Substitutions in a minibinder against Scarecrow-like protein 28

The binder covered a largely hydrophobic surface of Scarecrow-like protein 28 from Musaceae, made up of a helix near the start of the chain, the loop and short strand after it, and part of a later helix. All structures and binding outcomes here were computed, and none came from an assay.

Target sequence, possibly a single domain: MATPMGTPVHRLVAYFTESLALRVARLYPHIFTINAPPRRLLDASEEDDATALRLLDLISPIPKFVHFTLNEMLLKAFQGRDRVHVIDLDIKQGLQWPSLLQSLASRPSPPSHVRITGVGESRPDLHATGVRLARIAESLHLPFEFHPVVDRFEDLRLWMLHVKREECVAVSCSLVMHRALHDETGKAFMDLLGLIRSTNPATVVMAEQEAEHNEPEWGRRLARSLNHYAAIFDSLDDVLPQDSHARIKVEELFAKEIRNIVACEGDERIERHESFEGWRRKMMQEGGFTWLGIGEREMLQSRMILRMYSCNKYSIDVQGREGEGGGGGGGGGEEGHGLTLKWLDQPLYTVSAWVPVGVAGSSSPHLGQI

Starting binder, 66 residues forming three helices and a short strand: MITEKAKEIFEEIAKQEVKNSGIEIESGTTIEDLDKVADELKKEMPEDEKFLIDDIFKELKEILKK

The predicted pose of the binder on its target:
Amino acid sequence: MATPMGTPVHRLVAYFTESLALRVARLYPHIFTINAPPRRLLDASEEDDATALRLLDLISPIPKFVHFTLNEMLLKAFQGRDRVHVIDLDIKQGLQWPSLLQSLASRPSPPSHVRITGVGESRPDLHATGVRLARIAESLHLPFEFHPVVDRFEDLRLWMLHVKREECVAVSCSLVMHRALHDETGKAFMDLLGLIRSTNPATVVMAEQEAEHNEPEWGRRLARSLNHYAAIFDSLDDVLPQDSHARIKVEELFAKEIRNIVACEGDERIERHESFEGWRRKMMQEGGFTWLGIGEREMLQSRMILRMYSCNKYSIDVQGREGEGGGGGGGGGEEGHGLTLKWLDQPLYTVSAWVPVGVAGSSSPHLGQI
Amino acid sequence: MITEKAKEIFEEIAKQEVKNSGIEIESGTTIEDLDKVADELKKEMPEDEKFLIDDIFKELKEILKK
Repeated sequence: MATPMGTPVHRLVAYFTESLALRVARLYPHIFTINAPPRRLLDASEEDDATALRLLDLISPIPKFVHFTLNEMLLKAFQGRDRVHVIDLDIKQGLQWPSLLQSLASRPSPPSHVRITGVGESRPDLHATGVRLARIAESLHLPFEFHPVVDRFEDLRLWMLHVKREECVAVSCSLVMHRALHDETGKAFMDLLGLIRSTNPATVVMAEQEAEHNEPEWGRRLARSLNHYAAIFDSLDDVLPQDSHARIKVEELFAKEIRNIVACEGDERIERHESFEGWRRKMMQEGGFTWLGIGEREMLQSRMILRMYSCNKYSIDVQGREGEGGGGGGGGGEEGHGLTLKWLDQPLYTVSAWVPVGVAGSSSPHLGQI
Repeated sequence: MITEKAKEIFEEIAKQEVKNSGIEIESGTTIEDLDKVADELKKEMPEDEKFLIDDIFKELKEILKK
């Protein structure tokens, strides 16, 4: 039983030690027995995940960096479009969307219709999210429709998403794409990309943790996860007292990821984070997508978010800035391929935007040499 | 990179966490059996991380003695 008492470093080590013990028992069940997972594990309550996510949003710039930067990419894609449709593959409480709705309502020419399709596995949660978003849109005088889809994102079919010809579609993949990699045959990931392509999206926006937890060599995966979660835990020191209950609840959210990364293998290992370089290869070489350039508005937005927090240890790094070998030729300041939030020198999260390869409007092919 | 301070903290916590995990060892298991499992788990690990397995198995051997 992991008891996260003491300092944050002690709690982090306890989570990894617990995870290693679980791995041992899972790999050698003829030698080791753990009777039914003990209720003494800190993550016994799944309904607390929503609370932990709201707490993370309150205490850390990470969720705001992800949500607002992705929203700026969406606003760019929706520029000049009168009817817009966002498909969110894992909407949860929809914390991303109030700011998008407000931004759309504030356009010189607001859209005449906004649709959000939200995917999730809990009908009550989707209903509550839809009611909150509809109320916000009503207060903004923004014509709005919420379409709930109660299903696993791996089981989605196009007809469930209510794609309409007259609407400009964008797909939001916030912290969800890495879970499709659990199927090591690649079929689940390729099916998901095929579904996304079939929506004919103006953009696909993506946020993922900047880590390498899809690594098959478990010792290397362990080393990488230790470094990644140490940086995350360290980043929390600047915003909350080390012994606060809010901090511990947020840490437990990440502890669930640690247990999965360390103790599980095969289809049960779902936390399969990839670096941005890994995502670029998967999207471009295998998926039939190309990147959309990161513009000045996205960069300005992301840096302004960090200024709201009195902390100079966060920074924003631009992925793939080199348009043609560092000359800064074509594309200029808009040739970045992704934005990475860093804590000190450690990358935490990367956001990026993609579009299906289809001809007109495709970005430069200078990245096809990978 | 794991510091010496982190190694000390891990050693301290391994004693508590393995005990609290509720792990039971099958009757008839020997110290040699545990050594073989530990060696197998360490095969793919960087040298500076192998102590993590060693600390855990030190405590598993204590459980076996009971």

Each trial was made on the parent sequence, meaning the best design up to that point, and was compared with it.

Trial 1 put E44F into helix 2, where the glutamate grazed target E217 and G219. Predicted affinity hardly moved, and the parent sequence stayed. The ring only brushed E217, apparently finding nowhere to bury itself.

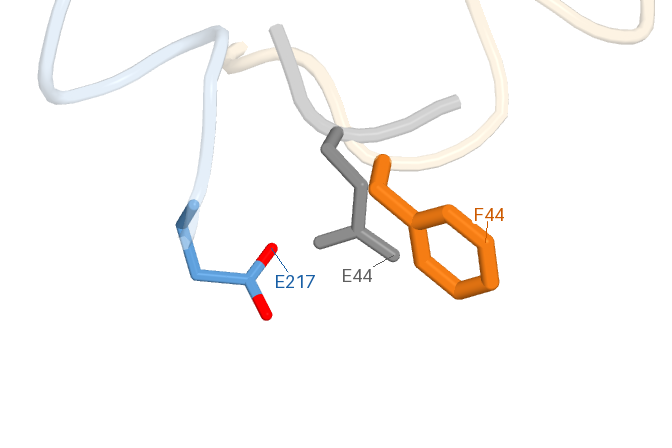
E44F beside target E217, with the old side chain gray, the new one orange and the target blue. These views use one predicted model apiece and draw its polar contacts as dashes; some don't hold up in repeat predictions, and the text doesn't count them.

Trial 2 made N20K at a helix 1 position with no lasting target contact. Predicted affinity was essentially unchanged, so the asparagine stayed. The lysine found no steady partner either, which probably explains the indifference.

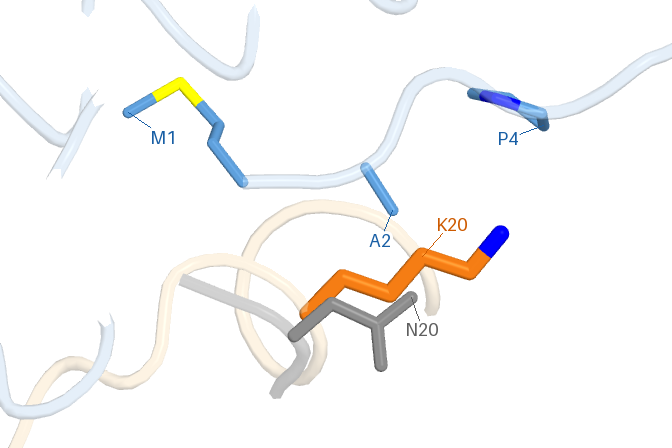
N20K with target M1, A2 and P4.

Trial 3 combined F10I, N20Q, E24Q and E40N. Binder F10 had rested on target V13, T17 and L20, N20 had no steady partner, E24 had paired its backbone with target T33, and E40 had hydrogen-bonded to target Y28. Predicted affinity stayed about level, and nothing was kept. Q24 added a hydrogen bond to target N35, while I10 retained only V13 and N40 lost the Y28 bond, so gains and losses may have cancelled.

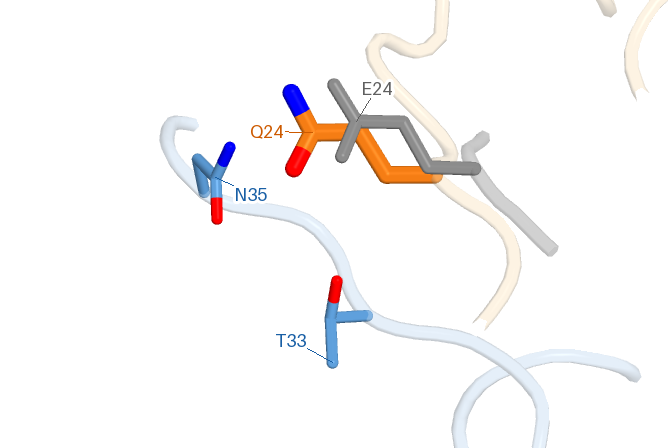
E24Q with target T33 and N35.

Trial 4 tested I25L in the strand, where the isoleucine lay against target F32. Predicted affinity fell, and the substitution was dropped. The binder could no longer be placed reliably. Isoleucine suits strands better than leucine does, and its exact shape may also have mattered.

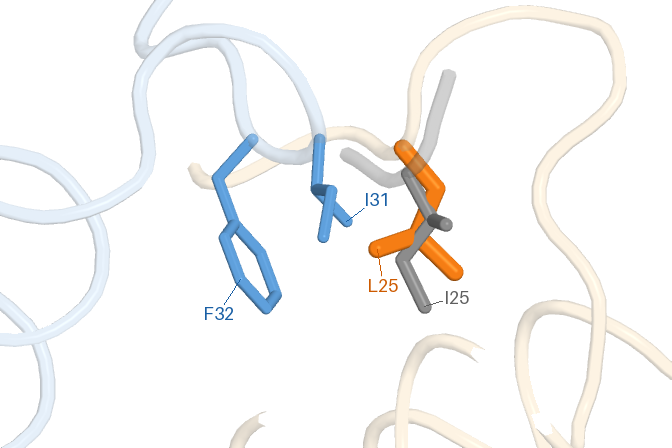
I25L with target I31 and F32.

Trial 5 introduced I23Y and E24Y into the strand. I23 had contacted target F32 and I34, next to the backbone bond between E24 and target T33. Predicted affinity decreased, and both were discarded. No dependable pose emerged, so crowding by the large rings is only a guess.

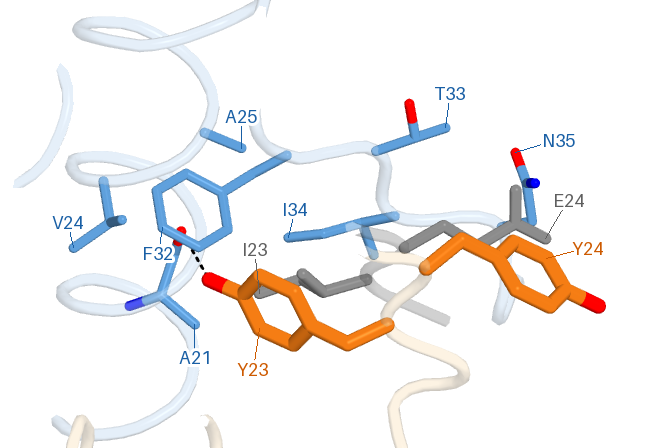
I23Y and E24Y with target A21, V24, F32, T33 and I34.

Trial 6 made V37W in helix 2, replacing a valine that leaned on target Y28. Predicted affinity fell, so the valine remained. The tryptophan reached target Y28, I31 and F32, but binder I23 lost target I34 and binder F57 lost F32. The bulky ring may have gained its contacts by displacing its neighbors.

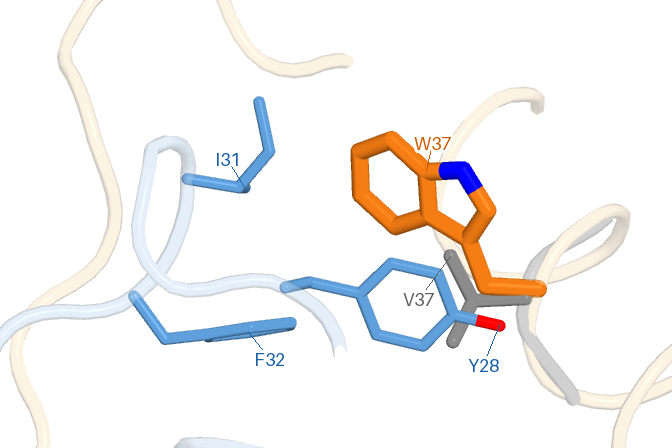
V37W with target Y28, I31 and F32.

Trial 7 changed helix 1 with I9T, I13V, A14L and E17Q. The original residues had together covered target H10, V13, A14 and T17, the alanine only lightly. The group was rejected after predicted affinity decreased. With no reliable pose to inspect, the cause was unclear, though shrinking both isoleucines plausibly thinned the hydrophobic face.

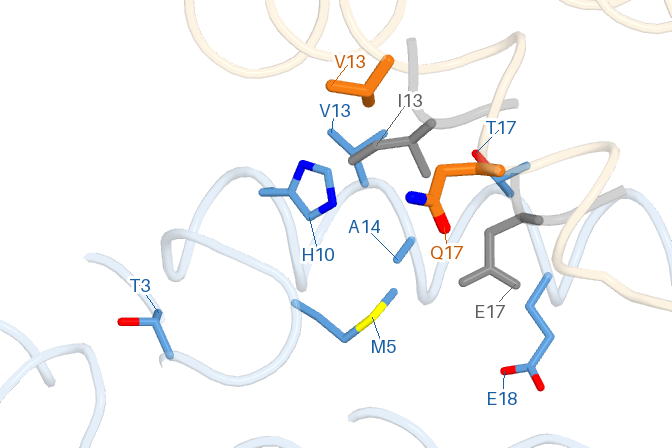
E17Q and I13V with target H10, V13, A14, T17 and E18.

Trial 8 paired E49D and L52I in helix 3. E49 had skimmed target G219, L222 and A223, and L52 had sat against L222. Predicted affinity rose, and this design became the parent sequence. D49 lightly touched A223, and I52 brushed target L20 and L226. Elsewhere binder M45 gained target G219 and binder I56 gained target T17, but other contacts were lost, leaving no clear explanation for the rise.

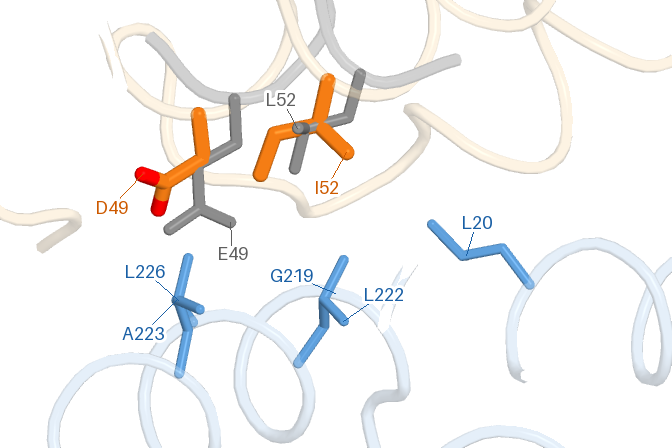
E49D and L52I with target L20, G219, L222, A223 and L226.

Trial 9 brought together K5L, I13M, L41F and L60V. On the target, K5 had grazed V9, I13 had met H10 and V13, L41 had met W218, and L60 had met F32. Predicted affinity decreased, and none was retained. F41 spread across target R23, V24, L27, Y28 and W218, while V60 nearly lost F32. Looser packing at F32 may have outweighed the gains, although no substitution was isolated.

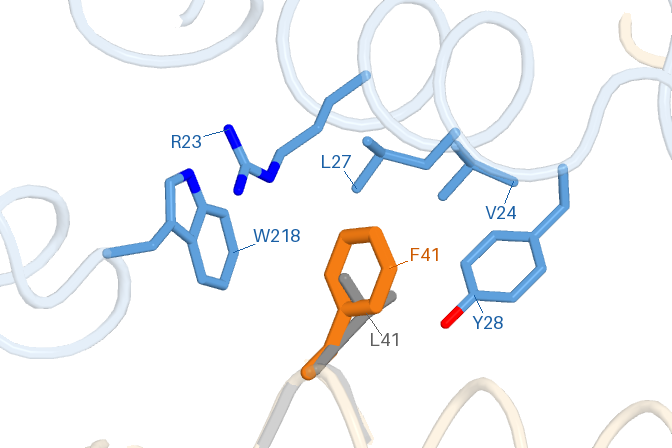
L41F with target R23, V24, L27, Y28 and W218.

Trial 10 combined M1Q, I25H, L41F and M45I. Binder M1 had brushed target A223 and N227, while I25, L41 and M45 had rested on target F32, W218 and G219, respectively. Predicted affinity fell sharply, and the set was discarded. The model gave no trustworthy placement. A polar histidine beside F32 is a reasonable suspect, given the earlier sensitivity of position 25.

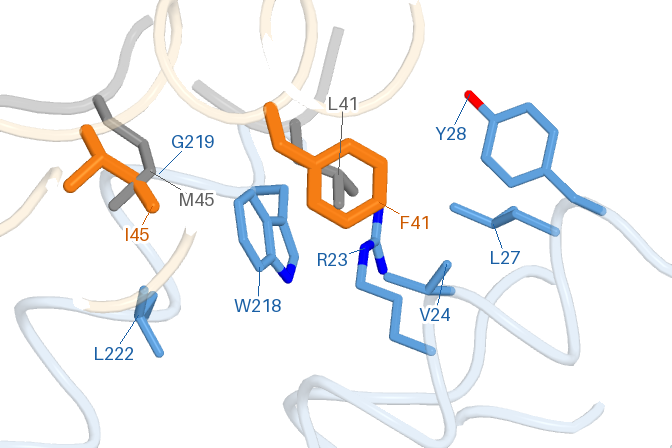
L41F and M45I with target V24, Y28, W218, G219 and L222.

Trial 11 made I56F in helix 3, where the isoleucine contacted target T17 and L20. Predicted affinity increased greatly, and F56 entered the parent sequence. The ring kept both contacts and extended to target A21 and V24, while binder D49 and I52 settled against target A223 and L222. Phenylalanine probably filled hydrophobic space along the target helix that isoleucine was too short to reach.

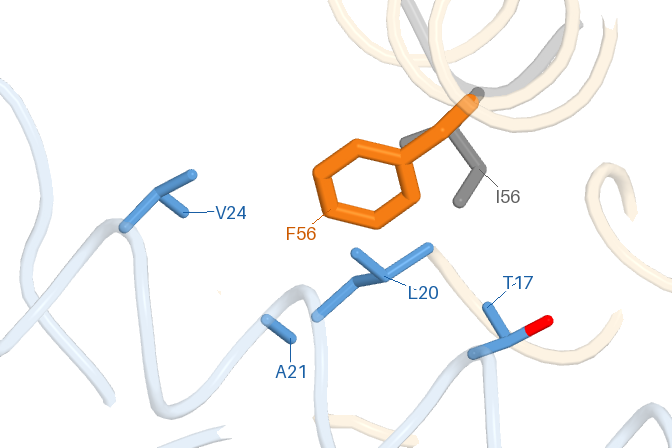
I56F with target T17, L20, A21 and V24.

Trial 12 tested E40Q in helix 2, where the glutamate by then only grazed target Y28. There was little change in predicted affinity, and E40 stayed. Glutamine made the same faint contact, suggesting that the charge mattered little.

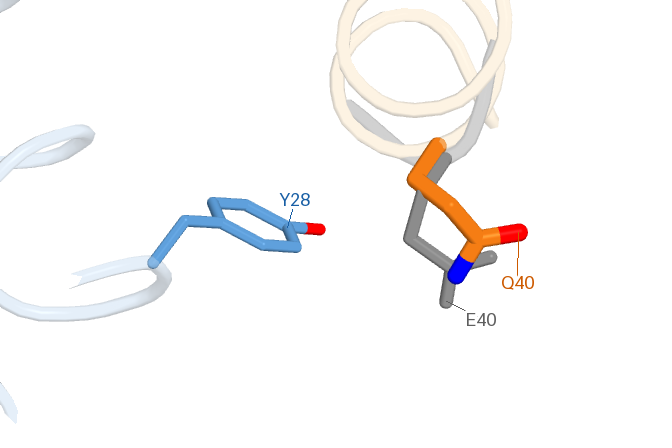
E40Q with target Y28.

Trial 13 made Q16N in helix 1, shortening a side chain with no persistent target partner. Predicted affinity held roughly steady, and the glutamine was retained. Asparagine was equally unengaged, as expected for a position outside the interface.

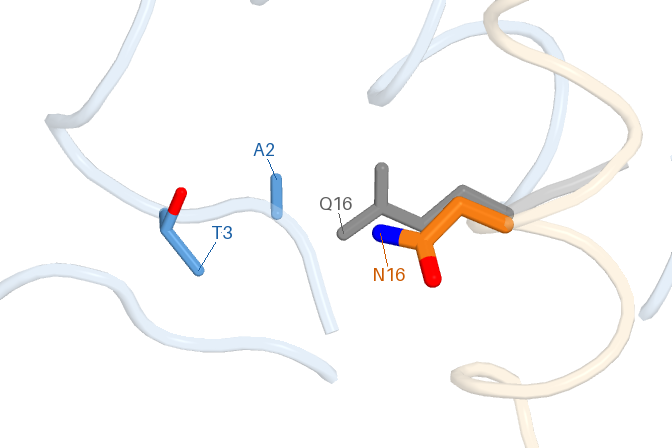
Q16N with target A2 and T3.

Trial 14 introduced I2L, F10Y, E26K and M45F. On the target, I2 had contacted V9, A230 and D234, F10 had met V13, E26 had lain against I31 and bonded to its backbone, and M45 had met G219. Predicted affinity increased, and all four were carried forward. K26 kept the I31 contacts, hydrogen-bonded to the backbone of target P29 and lay along target F32 and T33. Y10 added target L226 and F45 added target W218, whereas L2 made only glancing contact. Broader packing probably helped, but the credit belongs to the group.

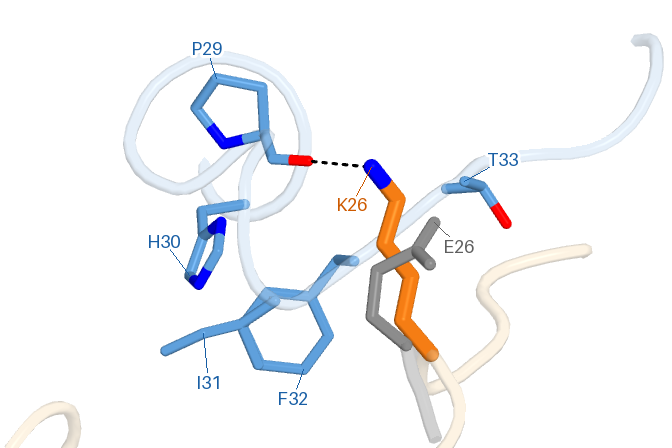
E26K with target P29, H30, I31, F32 and T33.

Trial 15 combined V18I, G22F, E24V and I25V. V18 had grazed target T17, G22 and E24 had made backbone bonds to target N35 and T33, E24 had also hydrogen-bonded to N35, and I25 had met target F32. A steep fall in predicted affinity left the parent sequence in place. F22 touched a broad target patch including A21, I34 and P38, and the backbone bonds survived, but V24 lost the hydrogen bond to N35. That loss, the removal of a flexible glycine or the smaller side chain at position 25 could have contributed.

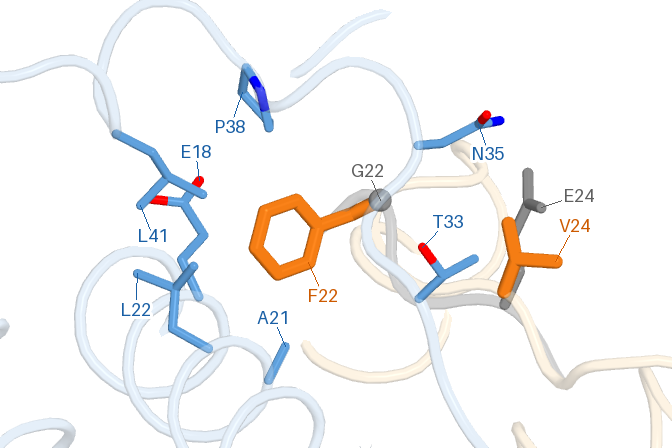
G22F and E24V with target E18, A21, T33, N35 and P38.

The best design came from trial 14 and carried I2L, F10Y, E26K, M45F, E49D, L52I and I56F. Its predicted affinity was far above that of the starting binder, and its interface was modelled with confidence.

Final sequence: MLTEKAKEIYEEIAKQEVKNSGIEIKSGTTIEDLDKVADELKKEFPEDDKFIIDDFFKELKEILKK

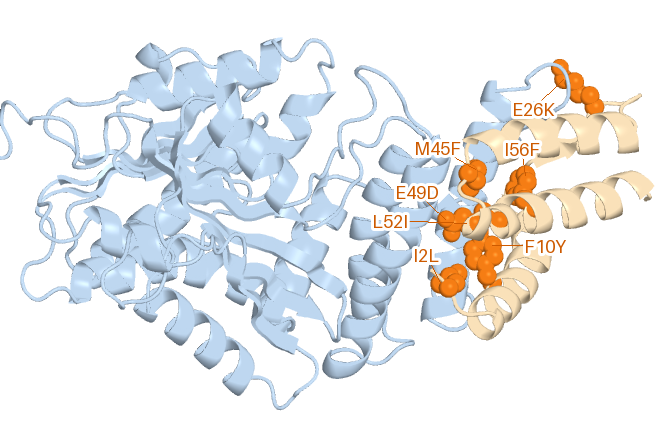
The final complex, with the target pale blue, the binder pale orange and the side chains that differ from the start as orange spheres.

The predictions most clearly favored phenylalanine at binder position 56, lying across target T17, L20, A21 and V24. They also favored backbone pairing of binder positions 22, 24 and 26 with target N35, T33 and I31, together with a hydrophobic cluster of binder I23, I25, L34, F57 and L60 around target F32. Binder Y10 and I13 covered target V13, and binder L41 and F45 covered target W218. Y10, K26 and F45 were supported only as part of a group, as were D49 and I52.

Binder positions 16, 20, 40 and 44 tolerated the substitutions tried. The predictions argued against replacing I25 or putting tryptophan at position 37 and, less directly, against adding large rings at positions 22 to 24 or shrinking the hydrophobic side chains at 9, 13 and 60. Extra contacts from a large ring were not enough on their own to raise predicted affinity.